# Binding an exposed β-sheet: substitutions in a minibinder against a DUF3168 protein

The edge of a β-sheet poses a particular chemical problem. Its backbone amides and carbonyls are free to pair with an incoming strand, but water already satisfies them, so a binder must replace those hydrogen bonds while also fitting the charged, polar and nonpolar side chains nearby. Here the sheet belongs to a DUF3168 domain-containing protein from Actinomycetes, and the binder is a 64-residue miniprotein. All structures and binding effects described are computational estimates that await experimental testing.

Target sequence, possibly one domain of the protein: MTESAARAQLLQHLTETLRNLPAGSALVRLHPDLPKAAFNAGATVRFEHDLADVDETIVPARFNIAYWVSGLSPADSDRNFDLLLEAWRDSGWRTNATRDAGPRAGYADTIDGFHLALQQSVQGYLSLHGSTPRFWPGPDEGSPLPDRIDHPA

Starting binder sequence: DSWVARAKPKSDRGPYFIFLQKDGDIVTVSIDGEPYRFRQEEVGPDPDVLRFTVDGDTYIARRQ

Folding the sequences together gives this model.
Amino acid sequence: MTESAARAQLLQHLTETLRNLPAGSALVRLHPDLPKAAFNAGATVRFEHDLADVDETIVPARFNIAYWVSGLSPADSDRNFDLLLEAWRDSGWRTNATRDAGPRAGYADTIDGFHLALQQSVQGYLSLHGSTPRFWPGPDEGSPLPDRIDHPA
Amino acid sequence: DSWVARAKPKSDRGPYFIFLQKDGDIVTVSIDGEPYRFRQEEVGPDPDVLRFTVDGDTYIARRQ
């Protein structure tokens, strides 16, 4: 799998996840209610061994990115959290939810090796995080993921 | 403003999620859901290059 293919498939998983939330919702890097909590355009991370024989085609990488879910009331946060985790389970993805002393988090492993996370803030805002399988970097990095993903209908 | 990073994990495969955020001089790094906060001066003098170690794993991240 190339980086371009991994990024495209991650975008598809994020979009399909969003489809399970109410119409009018979206994924955004900058939530209008959270002007100081913008997510960046993602990170490609190469995992180097200490024995540095580094042909870049043999050093695996992952891409990861996060978005806020906009267009939902924080008062409905638990309902939307549960709705999304159930949708992940219905997709046949291994799904776990944790609760610590603070807000909730849920995780899913897709059948094709992607990792998704849903995190809830103290105020009830949801963020959706995604990470690709390992890929071998090459000249084709693909397109940047968009700043905004609209609800697919 | 995307990031490109290099990670040197001390043992096994690396983490699944690595997120980087900056708010002024505060750099927040989330590694598999665990947050770590640094002042910019702790991770280097260049605002576009971050060098840090978390749980024995060394990272060098460069803003695109």

In the starting model, the binder's first strand pairs with the target backbone from G42 to E48. Binder residues 15 to 21, a loop and part of the second strand, lie against the adjoining sheet face and the target loop around N40. Each round makes one substitution in the parent sequence, meaning the best design so far, and only improvements are carried forward.

## Round 1: L20E

L20E, in the binder's second strand, has essentially no predicted effect. Leucine's backbone hydrogen bonds to target N40, whereas glutamate only grazes that loop. Elsewhere, binder Q21 and D23 gain packing against target A37 and K36, respectively, which may compensate. The parent sequence keeps leucine.

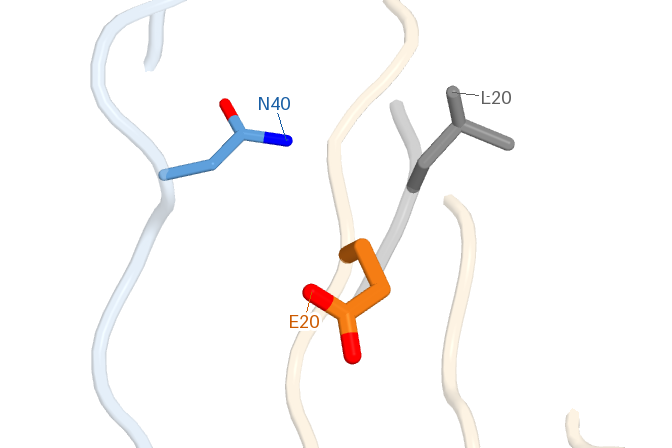
L20E beside target N40, with the old side chain in gray, the new one in orange and the target in blue. Dashes in these pictures mark polar contacts in a single prediction; the description keeps to bonds found in a majority of the models.

## Round 2: P15V

The loop substitution P15V performs on a par with the parent sequence in silico. Both residues rest against target F47, suggesting that either small hydrocarbon side chain can serve, with or without proline's ring. Valine is not adopted.

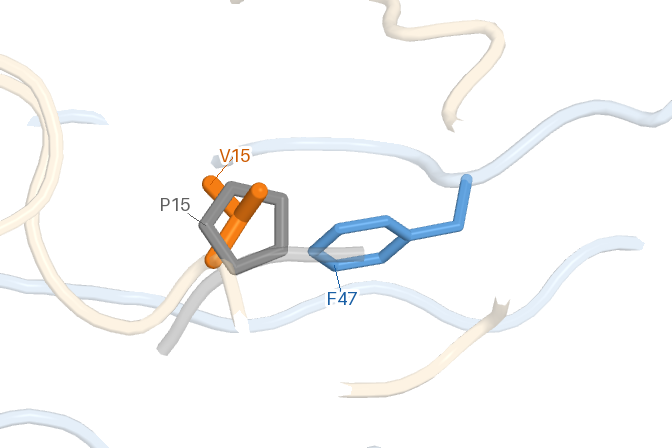
P15V and target F47.

## Round 3: P9Y

P9Y, just beyond the first strand, is computed to be neutral. Tyrosine preserves the contact with target F47 and, having the backbone NH that proline lacks, can extend main-chain pairing, here with target E48 and D50. The added hydrogen bonds may only repay the cost of displacing water and freeing the backbone. Proline stays.

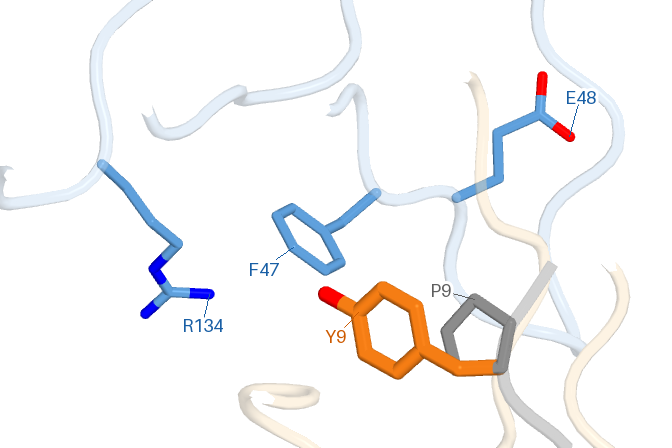
P9Y with target F47, E48 and R134.

## Round 4: F17A

For F17A, the predicted effect is strongly negative. From its binder loop, phenylalanine covers target H115 to A117 and H129 to S131, a broad patch suited to a flat ring. Alanine's methyl group cannot span this area, and the variant cannot be placed reliably on the target. The ring probably acts as an anchor, and it is retained.

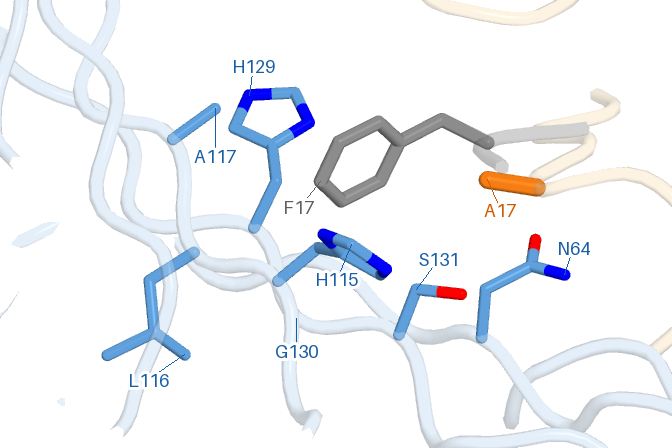
F17A laid onto the parent's pose, with target N64, H115, L116, A117, H129, G130 and S131.

## Round 5: G33S

G33S leaves predicted binding about where it was. The loop glycine only brushes target Q119, while serine forms a hydrogen bond with it. Exchanging bonds to water for a bond between polar groups often yields little, which may be the case here. The parent sequence is unchanged.

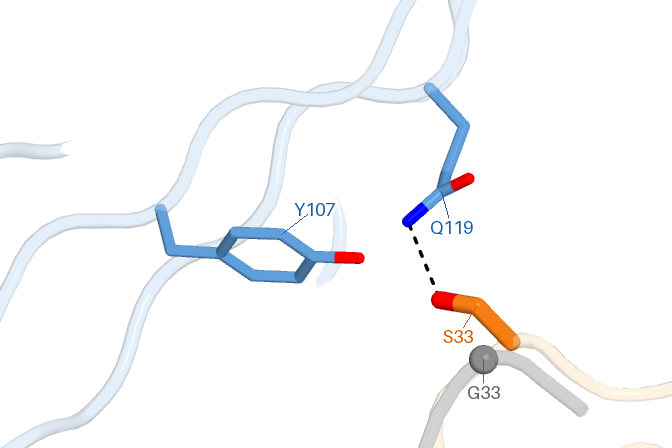
G33S near target Y107 and Q119.

## Round 6: R6H

In the first strand, R6H makes no appreciable computed difference. Arginine lies against target E48 and forms a salt bridge with it. Histidine hydrogen bonds to the same glutamate and packs against target R46, while binder D1 loses its backbone bond to target A41. Keeping a polar link to E48 may be sufficient, but arginine remains.

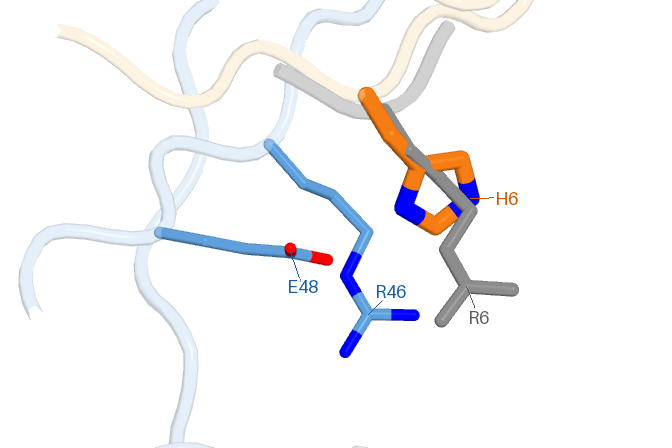
R6H with target R46 and E48.

## Round 7: A5I

A5I outperforms the parent sequence in silico by a wide margin. This first-strand position keeps its backbone bonds to target T44 and R46, and its packing extends from target V45 to include A43. Binder T58 and I60 also come against target L51, although binder W3 and A7 lose packing with target A43 and F47, respectively.

Isoleucine is β-branched, favors strand geometry and buries more nonpolar surface than alanine, so it plausibly reinforces the paired strands. A5I enters the parent sequence.

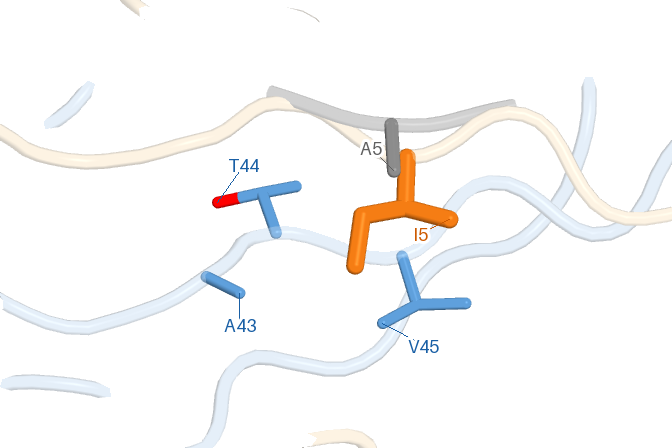
A5I alongside target A43, T44 and V45.

## Round 8: R6K

R6K is computed to be highly unfavorable and is discarded. In the current parent, arginine contacts target L51 and forms its salt bridge with target E48. Lysine still touches E48, but its salt bridge goes to target D55, and both it and binder T58 lose contact with L51.

Charge alone is evidently insufficient. Arginine and histidine share a polar bond to E48 that lysine lacks, a possible explanation, though histidine was tested in an earlier parent.

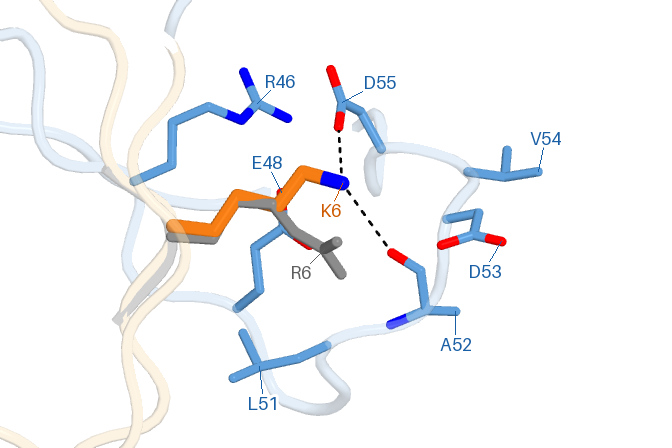
R6K among target R46, E48, L51, A52 and D55.

## Round 9: D12T

The loop variant D12T underperforms in silico. Both residues make a backbone hydrogen bond with target R134, so the contacts do not explain the decline. Aspartate's negative charge may offer a longer-range attraction to that arginine, and it stays in the parent sequence.

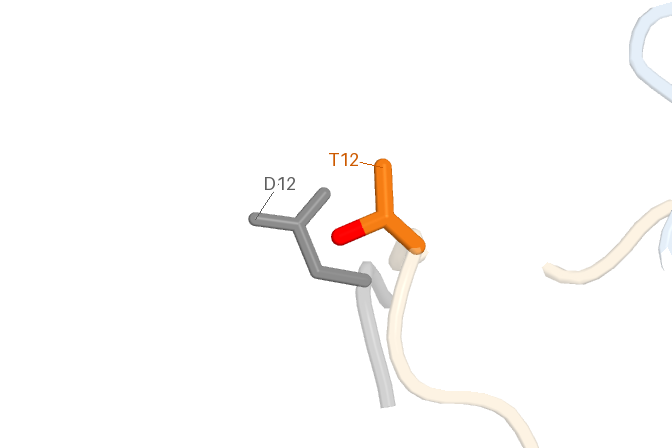
D12T, with no target residue near enough to be drawn.

## Round 10: W3S

W3S has a large negative predicted effect. Near the start of the first strand, tryptophan leans on target N40 while its backbone pairs with target G42 and T44. Serine holds no lasting contact, and the binder adopts a different pose. The bulky indole probably helps seat the strand so that its backbone bonds can form. Tryptophan is kept.

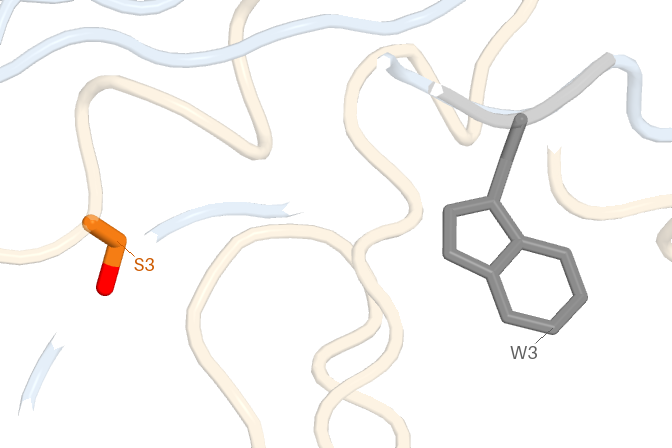
W3S, with the old binder laid onto the new pose and no target residue close enough to draw.

## Round 11: Y59R

Y59R, in the sixth strand, falls far below the parent sequence in silico and is rejected. Tyrosine makes only glancing contact with target L51, yet the arginine variant yields no dependable binding pose. Interface contacts do not account for this. One possibility is that the aromatic ring supports the binder's own fold.

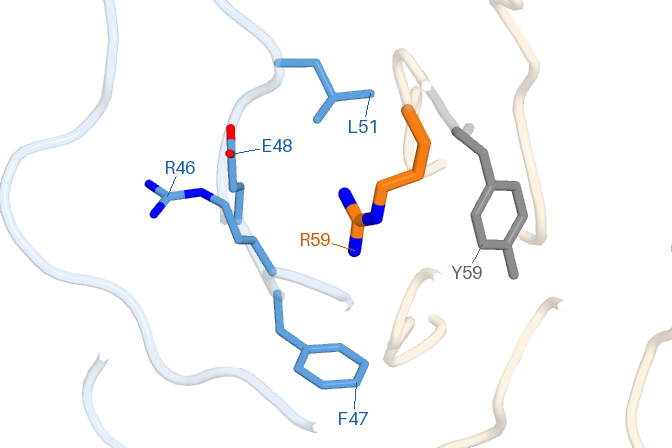
Y59R laid onto the parent's pose, with target R46, F47, E48 and L51.

## Round 12: G33L

The predicted effect of G33L is positive. Glycine has no persistent target contact in this parent, whereas leucine reaches target Y107 and H129. Their rings offer surfaces against which a hydrocarbon can shed water, which may explain why leucine helps where the small, polar serine does not. The parent sequence becomes A5I/G33L.

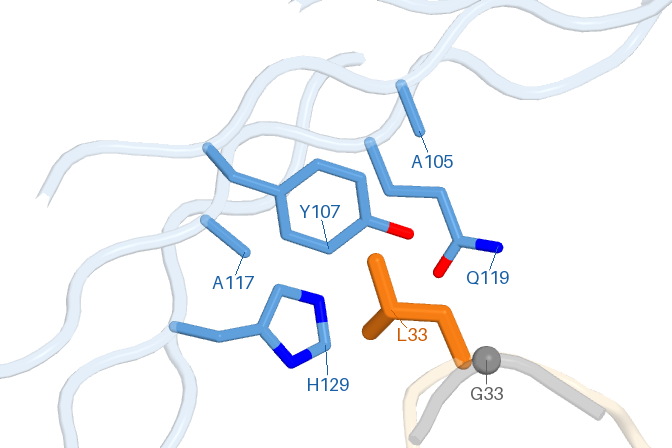
G33L with target A105, Y107, A117, Q119 and H129.

## Round 13: W3D

W3D underperforms severely in silico. Tryptophan's packing with target N40 and A43 disappears, as do its backbone bonds to target G42 and T44, and aspartate finds no stable partner. The binder shifts, gaining some contacts but breaking the salt bridge from its R6 to target E48. As with serine, a short polar side chain seems unable to secure this end of the strand, so tryptophan remains.

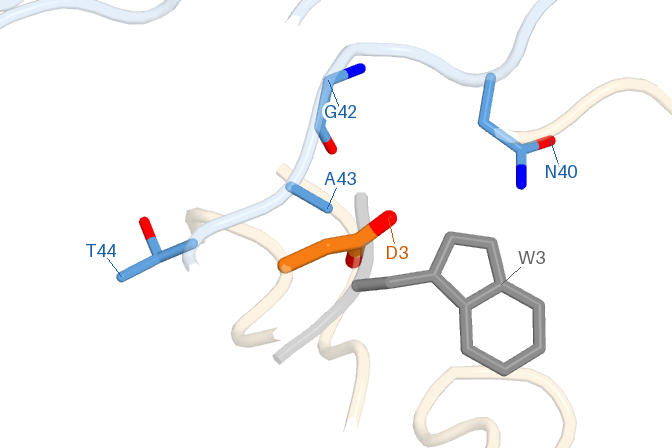
W3D beside target N40, G42, A43 and T44.

## Round 14: I18N

In the second strand, I18N is computed to be very unfavorable. Isoleucine packs against target V45 and makes a backbone hydrogen bond to target N64. Asparagine instead contacts target F39 and bonds to target H129, while binder D12 and R13 lose their links to target R134. Removing a nonpolar partner for V45 appears to unsettle the wider interface. The substitution is dropped.

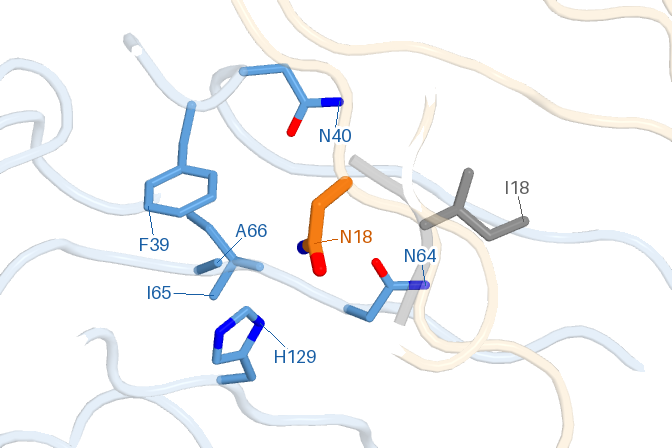
I18N, with the old binder laid onto the new pose, near target F39, N40, N64 and H129.

## Round 15: I18Y

I18Y roughly matches the parent sequence in silico. Tyrosine preserves both the packing with target V45 and the backbone bond to target N64. Taken with the asparagine result, this suggests that the position needs substantial nonpolar surface but accepts different shapes. Isoleucine stays.

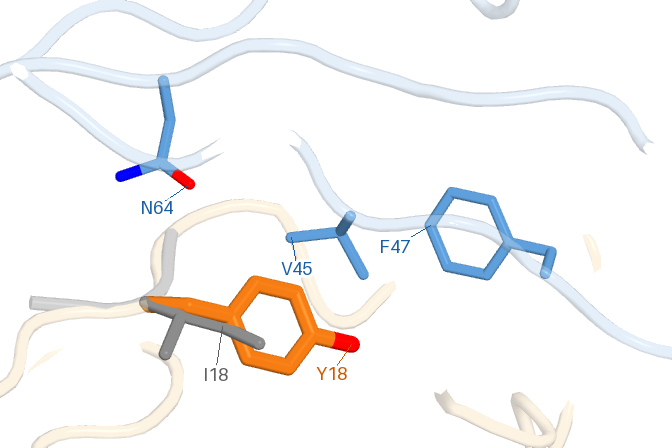
I18Y with target V45, F47 and N64.

## Round 16: L20I

L20I is computed to be favorable. Both isomers make the backbone bond to target N40, and the new contacts arise elsewhere: binder F19 packs against N40, and binder K8 against target D50. Since glutamate is tolerated here, the benefit may come from β-branching that steadies the second strand more than from hydrophobicity. The parent sequence is now A5I/L20I/G33L.

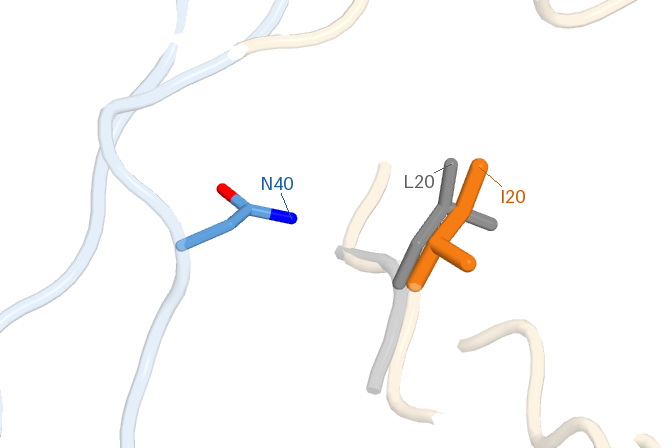
L20I next to target N40.

## Round 17: Q21L

With Q21L, the predicted effect is negligible. Glutamine's hydrogen bond to the backbone of target K36 gives way to leucine packing against target A37. Nearby, binder F19 trades target N40 for H129, and binder I18 loses its contact with target V45. The gains and losses appear to cancel, and glutamine is retained.

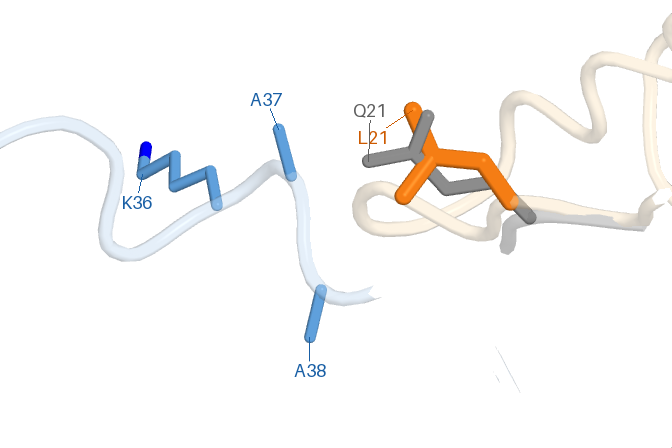
Q21L beside target K36, A37 and A38.

## Round 18: E34R

The charge reversal E34R, in the fourth strand, is neutral in silico. Glutamate scarcely reaches target R99, and arginine makes no consistent target contact. Despite small adjustments elsewhere, this position seems too peripheral for its charge to matter much. Glutamate remains.

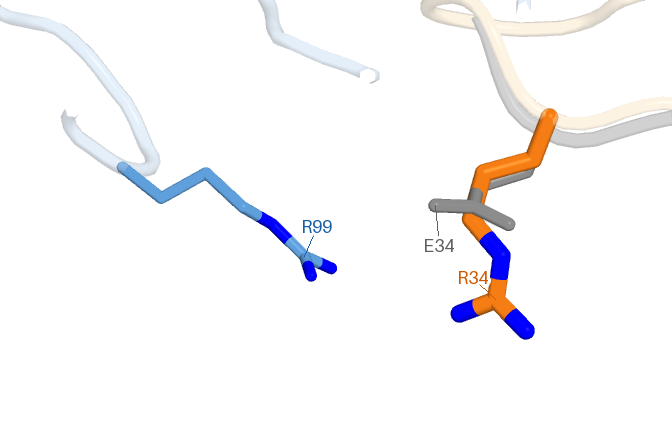
E34R and target R99.

## Round 19: A7R

A7R, in the first strand, has a negative predicted effect and is not kept. Arginine maintains alanine's backbone bonds to target R46 and E48 and adds packing with target V45 and F47, but binder R13 loses its backbone bond to target R134. Placing a long, charged side chain against nonpolar residues may cost more than the added contact returns.

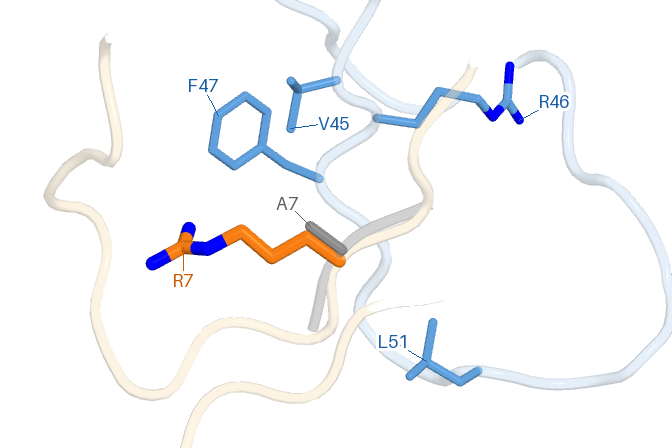
A7R with target V45, R46, F47 and L51.

## The resulting design: A5I/L20I/G33L

The best design of the series carries A5I/L20I/G33L. It greatly outperforms the starting binder in silico, and its interface is predicted with confidence.

Final binder sequence: DSWVIRAKPKSDRGPYFIFIQKDGDIVTVSIDLEPYRFRQEEVGPDPDVLRFTVDGDTYIARRQ

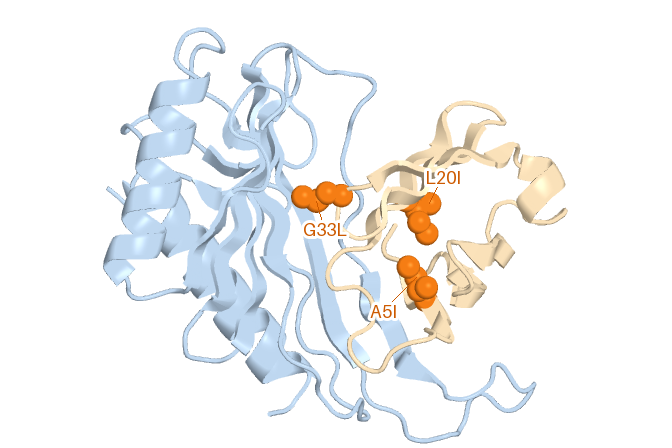
The final complex, with the target in pale blue, the binder in pale orange and the side chains of A5I/L20I/G33L as orange spheres.

## What this target wants from a binder

The predictions favor a strand that pairs with target G42 to E48 and supports that pairing with well-fitted side chains. On the binder, this means bulky tryptophan at position 3, β-branched isoleucine at 5 against target A43 and V45, and alanine in preference to arginine at 7. Position 6 does best with a polar bond to target E48, supplied by arginine or, in the starting background, histidine.

Across the sheet face, the models favor nonpolar coverage: an aromatic ring at binder position 17, isoleucine or tyrosine at 18 against target V45, and leucine at 33 against target Y107 and H129. Isoleucine at binder position 20 seems to help indirectly.

The computed results argue against shrinking binder W3 or F17, putting a small polar residue at 18, or treating lysine as equivalent to arginine at 6. They also favor keeping binder D12 and Y59, whose contacts understate their apparent importance. Added hydrogen bonds at positions 9 and 33 bring no predicted gain, whereas every computed improvement comes from a branched hydrocarbon side chain that leaves the backbone pairing intact.